# Editing a minibinder against an oyster JmjC protein

The target is jmjC domain-containing protein 8-like from Saccostrea cucullata, possibly a single domain of it.

Target sequence: MTLHYKFQDGVDDSIFFLGASSSGVSFHKHADAWNRVIYGQKRWFLFPSTHTPPGGVYPGFTQMEWYDRIYPSLSGEDLPMECVQEAGEILYLPEGTYHGTINLGDTVAIGIQKKEASIETEKLFYK

Starting minibinder: SRKEIVLAAIEKFVEELIPEPRSLEEIAEAVLEFLEKFENDGIVRIKIRKNGDQIEITIRVID

Folding the sequences together gives this model.
Amino acid sequence: MTLHYKFQDGVDDSIFFLGASSSGVSFHKHADAWNRVIYGQKRWFLFPSTHTPPGGVYPGFTQMEWYDRIYPSLSGEDLPMECVQEAGEILYLPEGTYHGTINLGDTVAIGIQKKEASIETEKLFYK
Amino acid sequence: SRKEIVLAAIEKFVEELIPEPRSLEEIAEAVLEFLEKFENDGIVRIKIRKNGDQIEITIRVID
Repeated sequence: MTLHYKFQDGVDDSIFFLGASSSGVSFHKHADAWNRVIYGQKRWFLFPSTHTPPGGVYPGFTQMEWYDRIYPSLSGEDLPMECVQEAGEILYLPEGTYHGTINLGDTVAIGIQKKEASIETEKLFYK
Repeated sequence: SRKEIVLAAIEKFVEELIPEPRSLEEIAEAVLEFLEKFENDGIVRIKIRKNGDQIEITIRVID
């Protein structure tokens, strides 16, 4: 399968997320997004936009590694907000919220992530 | 909207897959096969990537 397309400024993308148990995405932030788990469960770790996650953003290690190595040493104001998203539930992420995820079992989710306006500095593909 | 209709169809398709045991690879293949019709008709554009250690299928609805 060959996939090529162009992102337009301000156009939302829909994304299917598929991951095995313990998979996920490391801490990062972006524009407004929502996420619905269709199958499985997704654990979320959240920090407000004013509090950079301990261990850093896109730190080059997995969220599970963060959970194993950094999370146990956190206390007080460095503790994340947490939830476990069940199948059928929708989570809304306001712009700028730092977040990382860990899937509990095989997990399938769908979300919309608003794309910020940009100068076209990324690769452009036409089909 | 066209976007809402397409997303609802895709979500319904995936929900109908889940009652049967399937691997994540089988689910991904089924979703891509379903979306191929929309892509061939110019209704969506599709991008696949690995982000961290999970699979992302990005779908852009063409208005």

All structures and outcomes here were computed, not measured in an experiment.

## The strands and the helical face

The Ile46Asp + Arg60Met variant was predicted to bind about as tightly as the starting design, which was retained. On the binder's second strand, methionine gave up arginine's salt bridge to target Asp13 and its contact with target Val11, suggesting that neither was essential. Position 46, on the first strand, made no lasting target contact before or after.

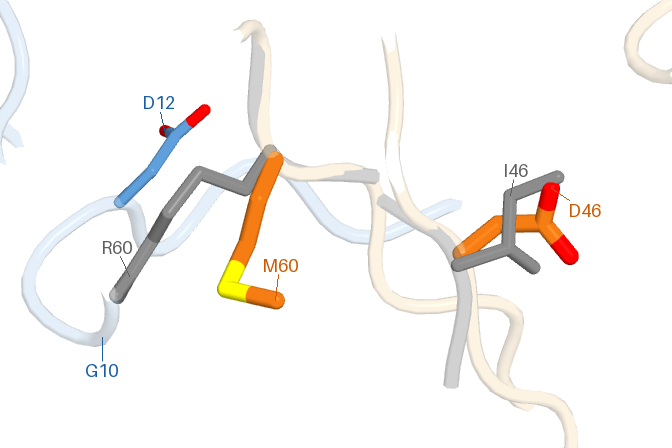
Arg60Met + Ile46Asp, with the old binder overlaid on the new pose, old side chains in gray, new ones in orange, and target Gly10 and Asp12 in blue. Dashes in these pictures mark polar contacts in a single prediction; the text counts only contacts that most of the models share.

Glu15Gln + Asn51Ser left an equally good predicted binder and was not kept. On the first helix, neutral glutamine lost the salt bridge to target Arg36 and only grazed target Ile38, while position 51 stayed peripheral. New contacts from binder Glu11 to target Ile38 and from binder Ala28 to target Leu18 may have compensated.

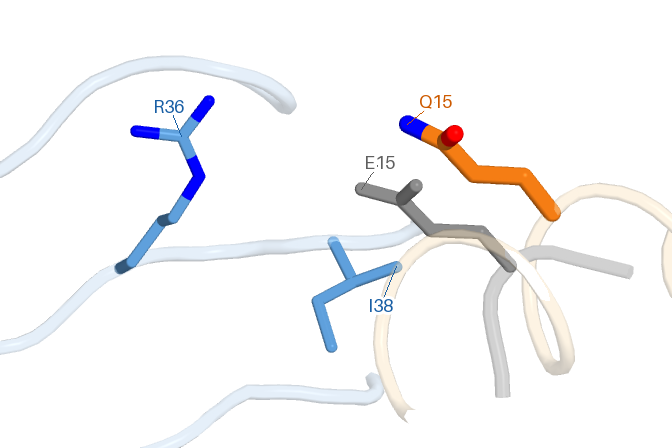
Glu15Gln with target Arg36 and Ile38.

With Leu32Phe + Arg60His, binding was expected to stay level, so the start remained the best design so far. Histidine traded the salt bridge for a hydrogen bond to the backbone of target Asp12. The binder shifted, and its Lys3 bonded to the backbone of target Val11. Neither side chain at position 32 steadily engaged the target.

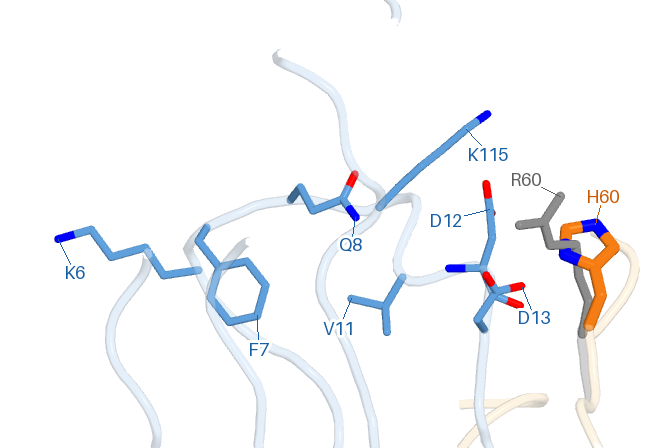
Arg60His with target Val11, Asp12, Asp13 and Lys115.

The Val14Phe + Ile27Tyr variant was modelled as binding about as tightly as the start and was set aside. Binder Phe14 stayed against target Phe16 but exchanged target Ile38 for Ile110. On the second helix, Tyr27 left target Leu18 for Tyr39 and Val108, while binder Ile18 lost touch with that tyrosine. The larger rings apparently just redistributed the hydrophobic packing.

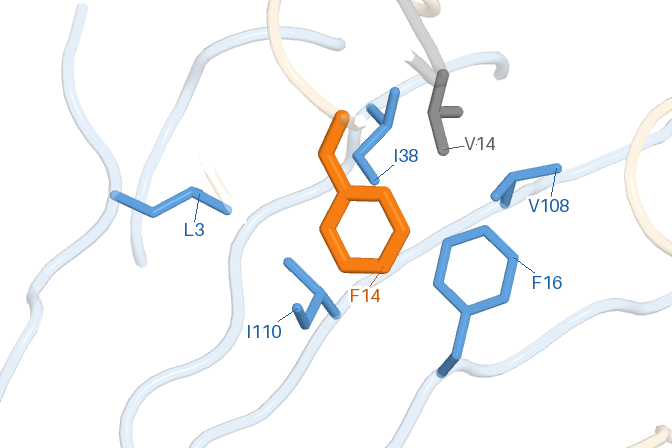
Val14Phe with target Phe16, Ile38 and Ile110.

## The pairing strand and its loop

Ile55Thr made a stronger predicted binder and became the best design so far. Both residues paired the binder's second strand with target Leu18 through a backbone hydrogen bond, and both rested against that leucine. Threonine keeps the branched shape that suits strands while being smaller and more polar, but the unchanged contacts did not explain the gain.

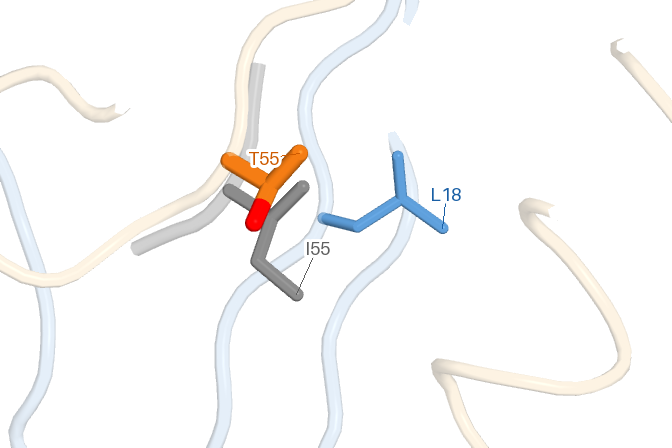
Ile55Thr with target Leu18.

With Asp53Ser, binding was expected to match the best design so far, and aspartate stayed. In the binder's loop, it had touched target Ser23 and hydrogen-bonded to the backbone of target Gly24. Serine only skimmed that region, suggesting those contacts were dispensable.

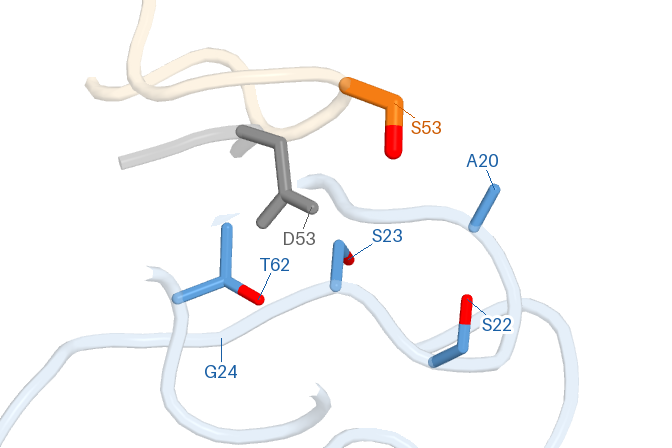
Asp53Ser with target Ala20, Ser23 and Gly24.

The Thr55Glu variant was predicted to bind far less tightly and was dropped. It could not be placed reliably on the target, so its contacts were unknown. Isoleucine and threonine had both fitted beside target Leu18, and a longer, charged side chain was plausibly a poor match for that greasy neighbor.

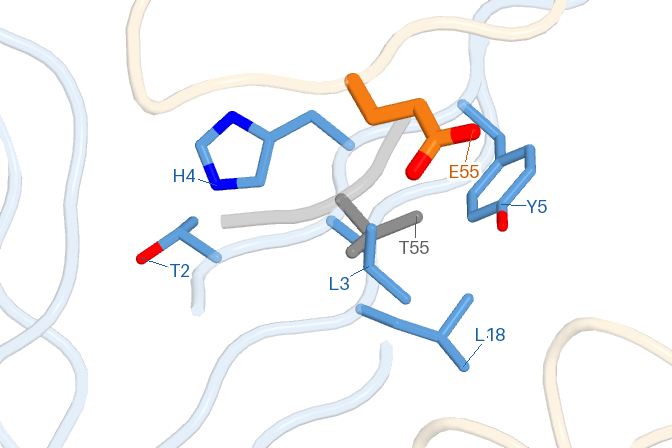
Thr55Glu with target Leu3, His4, Tyr5 and Leu18.

Glu56Asp left a weaker predicted binder and was discarded. The shorter side chain still lay against target Ile15 and Phe17, although binder Thr55 lost its packing with target Leu18. The contacts offered no firm explanation, but aspartate's poor fit to strand geometry may have mattered.

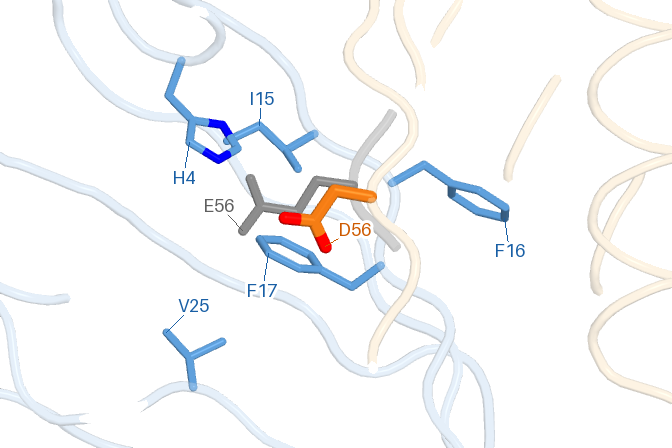
Glu56Asp with target Ile15 and Phe17.

## Helices and strand along the target's sheet

With Glu11Ile + Val31Leu, binding was expected to increase, and both edits were carried forward. Binder position 11 surrendered its salt bridge to target Arg36 but still met target Ile110, now with a fully hydrophobic side chain. Binder Leu31, like the smaller valine, sat against target Phe16. Better nonpolar packing could explain the gain, though neither edit was tested alone. Binder Thr55 again lost its packing with target Leu18, so that loss need not be harmful.

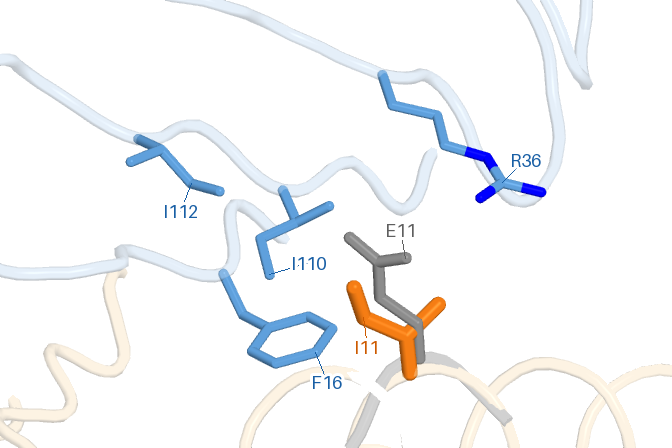
Glu11Ile with target Arg36 and Ile110.

The Val61Tyr variant was predicted to bind more tightly and became the best design so far. At the end of the binder's second strand, valine had made no sustained target contact. Tyrosine reached target Ser14, lying against it and forming a hydrogen bond, which probably helped by extending the interface.

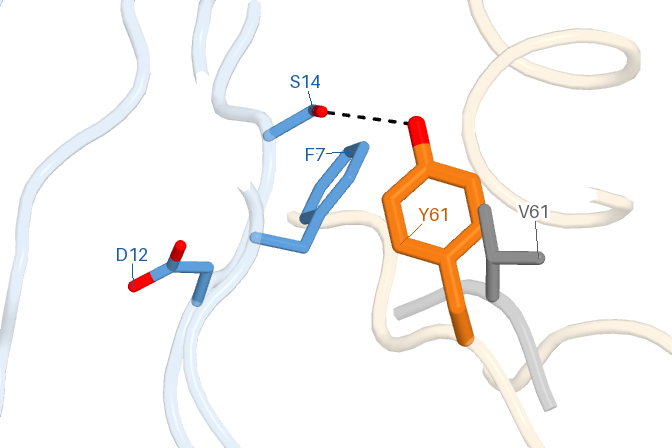
Val61Tyr with target Phe7, Asp12 and Ser14.

Leu24Asn + Ile59Met produced a far weaker predicted binder and was rejected. On the second helix, Leu24 had nestled against target Leu18, Gly19, Ala20 and Asp106. Asparagine hydrogen-bonded to target Gly19 and Asp106 but abandoned the leucine and alanine. Binder Met59 preserved the backbone bond to target Ser14, yet lost isoleucine's contact with target Phe16. Binder Val14 also left that ring, and binder Tyr61 let go of target Ser14. The new hydrogen bonds apparently could not repay these losses, though either edit might have been responsible.

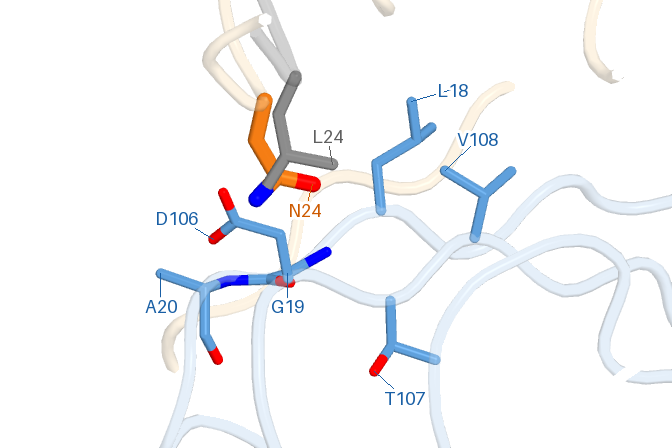
Leu24Asn with target Leu18, Gly19, Ala20 and Asp106.

With Lys3Pro + Glu56Ile, binding was expected to rise, and both edits were kept. Near the start of the first helix, where proline is often tolerated, Pro3 met target Val11, whereas lysine had lacked a steady partner. Binder Ile56 lost target Ile15 but held target Phe17, a natural partner for a hydrophobic, strand-favoring residue. Nearby, binder Asp53 gained a backbone bond to target Ala20, and binder Gln54 settled against target Phe17 and Gly19. The two edits' contributions could not be separated.

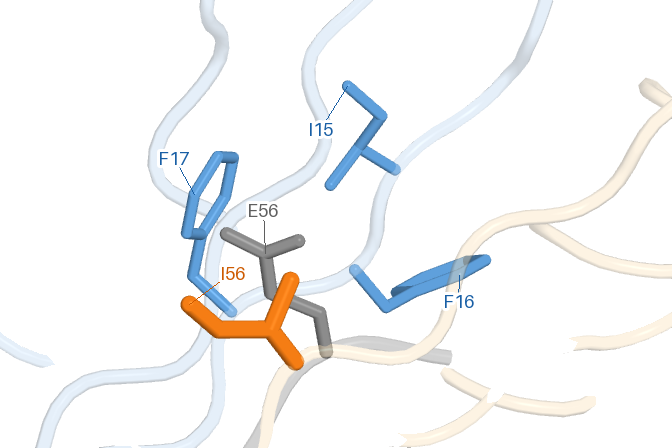
Glu56Ile with target Ile15, Phe16 and Phe17.

## The charged rim and the first helix

The Asp53Asn + Arg60His variant was predicted to bind about as tightly as the best design so far and was not adopted. Binder Asn53 retained the bond to target Ala20, which used only backbone atoms. Binder Arg60 had by now been touching target Phe125 and forming salt bridges with target Asp13 and Glu122. Histidine's hydrogen bond to that aspartate seemed an adequate substitute.

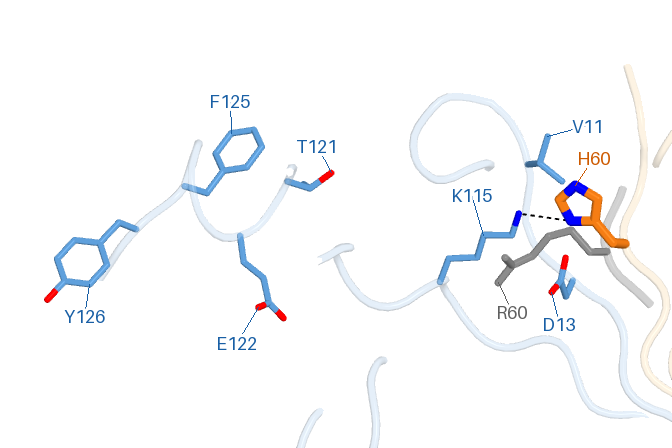
Arg60His with target Asp13, Glu122 and Phe125.

Phe13Val + Arg60His gave a weaker predicted binder and was dropped. Histidine again replaced the salt bridges with a hydrogen bond to target Asp13, while binder position 13 had no steady target contact in either form. Because histidine had been tolerated in other variants, one inference is that losing the large ring disturbed the binder's own fold.

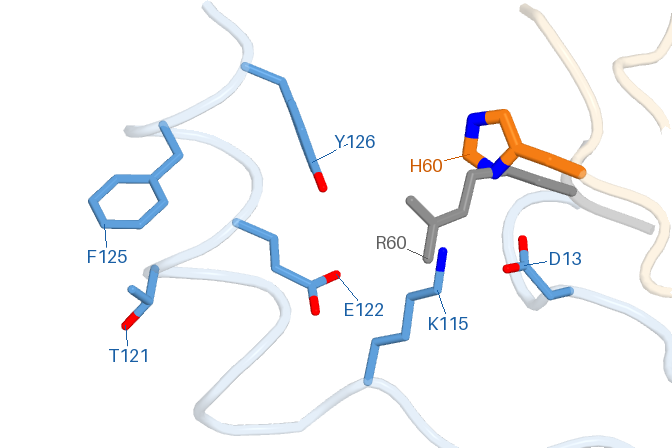
Arg60His beside target Asp13, Lys115 and Glu122.

With Ile18Leu + Asp63Asn, binding was expected to hold steady, and neither edit was kept. In the loop after the binder's first helix, leucine maintained the hydrophobic contacts with target Ile38 and Tyr39 but lost target Val108. The binder's terminal residue merely brushed target Val11 before and target Asp9 after.

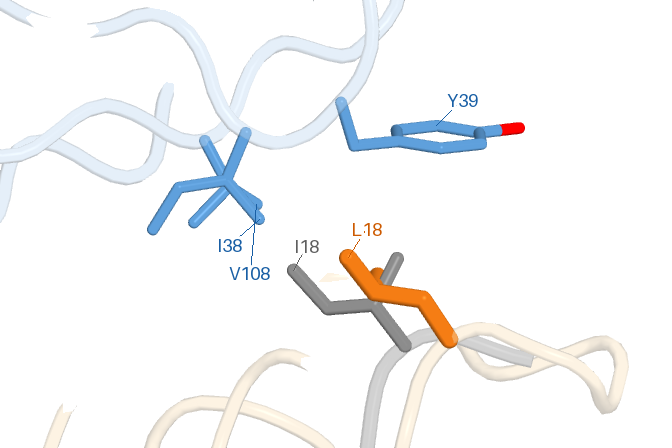
Ile18Leu with target Ile38, Tyr39 and Val108.

The Glu25Lys + Arg60His variant was modelled as binding about as tightly as the best design so far, which stood. The charge reversal on the second helix involved no lasting target contact. Histidine once more exchanged the salt bridges for a hydrogen bond to target Asp13, and binder Leu7 slipped off target Ile112 without evident cost.

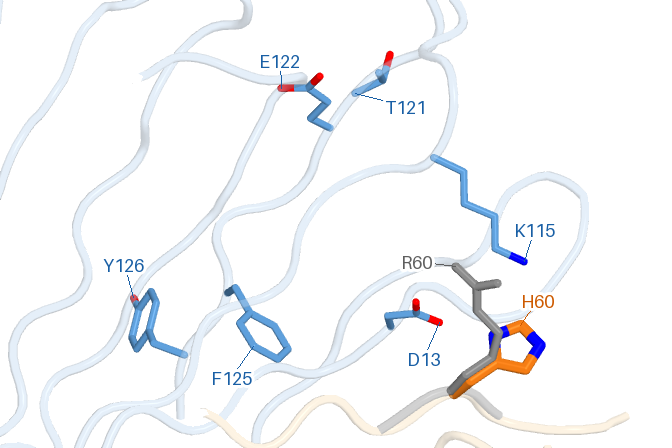
Arg60His near target Asp13, Glu122 and Phe125.

Ile11Thr + Arg60Val left a weaker predicted binder and was discarded. Threonine only grazed target Ile110, where isoleucine had packed, and valine lost arginine's salt bridges and scarcely reached target Asp13. Unlike histidine, valine offers no side-chain hydrogen bond in exchange. Nonpolar methionine had been tolerated there in the starting design, however, so looser packing at binder position 11 may have contributed.

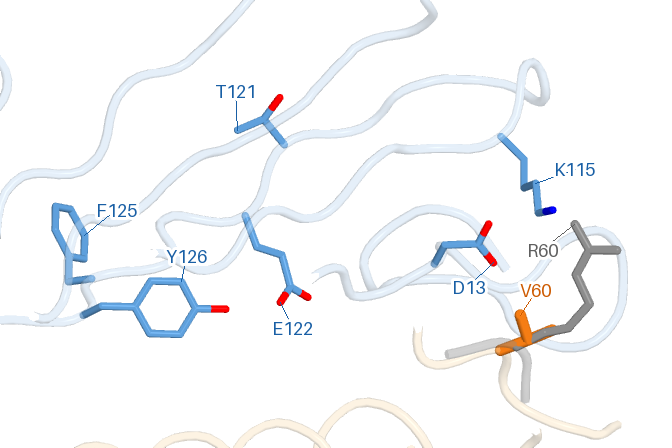
Arg60Val with target Asp13, Glu122 and Phe125.

With Glu4Val, binding was expected to stay level, so glutamate remained. Valine lost the contact between this first-helix position and target Phe7, which apparently contributed little.

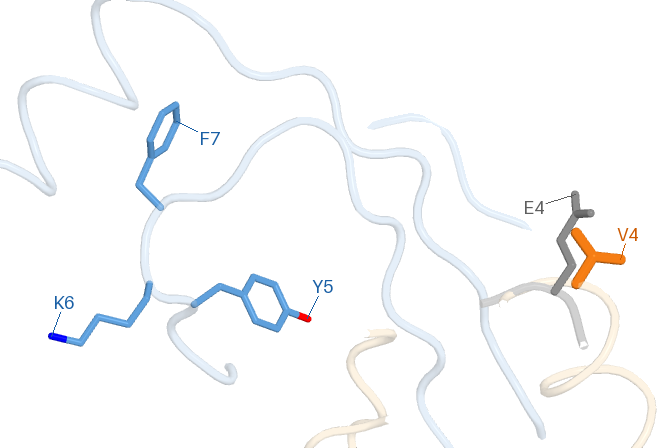
Glu4Val with target Tyr5, Lys6 and Phe7.

## The whole interface

The best design overall carried Lys3Pro + Glu11Ile + Val31Leu + Ile55Thr + Glu56Ile + Val61Tyr. It was predicted to bind far more strongly than the start, with a confidently modelled interface.

Final sequence: SRPEIVLAAIIKFVEELIPEPRSLEEIAEALLEFLEKFENDGIVRIKIRKNGDQTIITIRYID

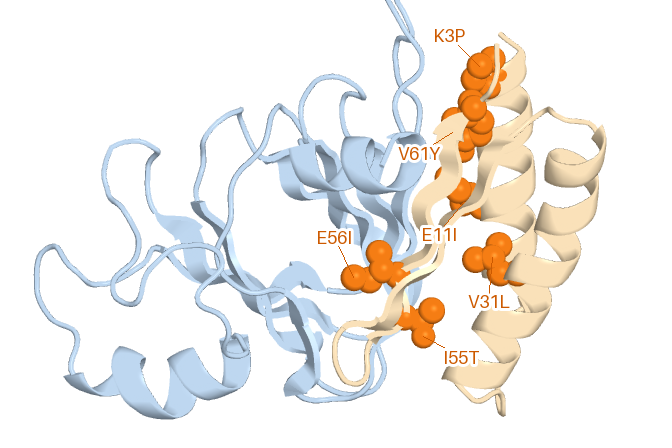
The final complex, with the target in pale blue, the binder in pale orange and side chains that differ from the start as orange spheres.

The predictions favored a binder strand whose positions 55, 57 and 59 paired, backbone to backbone, with target Leu18, Phe16 and Ser14. Along it they preferred threonine at 55, a hydrogen-bonding tyrosine at 61, and isoleucine at 56, the last tested only alongside Pro3. They also favored hydrophobic cover: binder Ile10, Val14, Leu31 and Ile59 around target Phe16, binder Leu24 and Ile27 over target Leu18, and binder Ile11 against target Ile110.

Salt bridges from binder positions 11, 15 and 60 appeared replaceable. The predictions argued against glutamate at 55 and aspartate at 56. With less certainty about individual edits, they also discouraged putting polar residues at 24 or in place of Ile11, methionine at 59, or a smaller side chain in place of the binder's Phe13.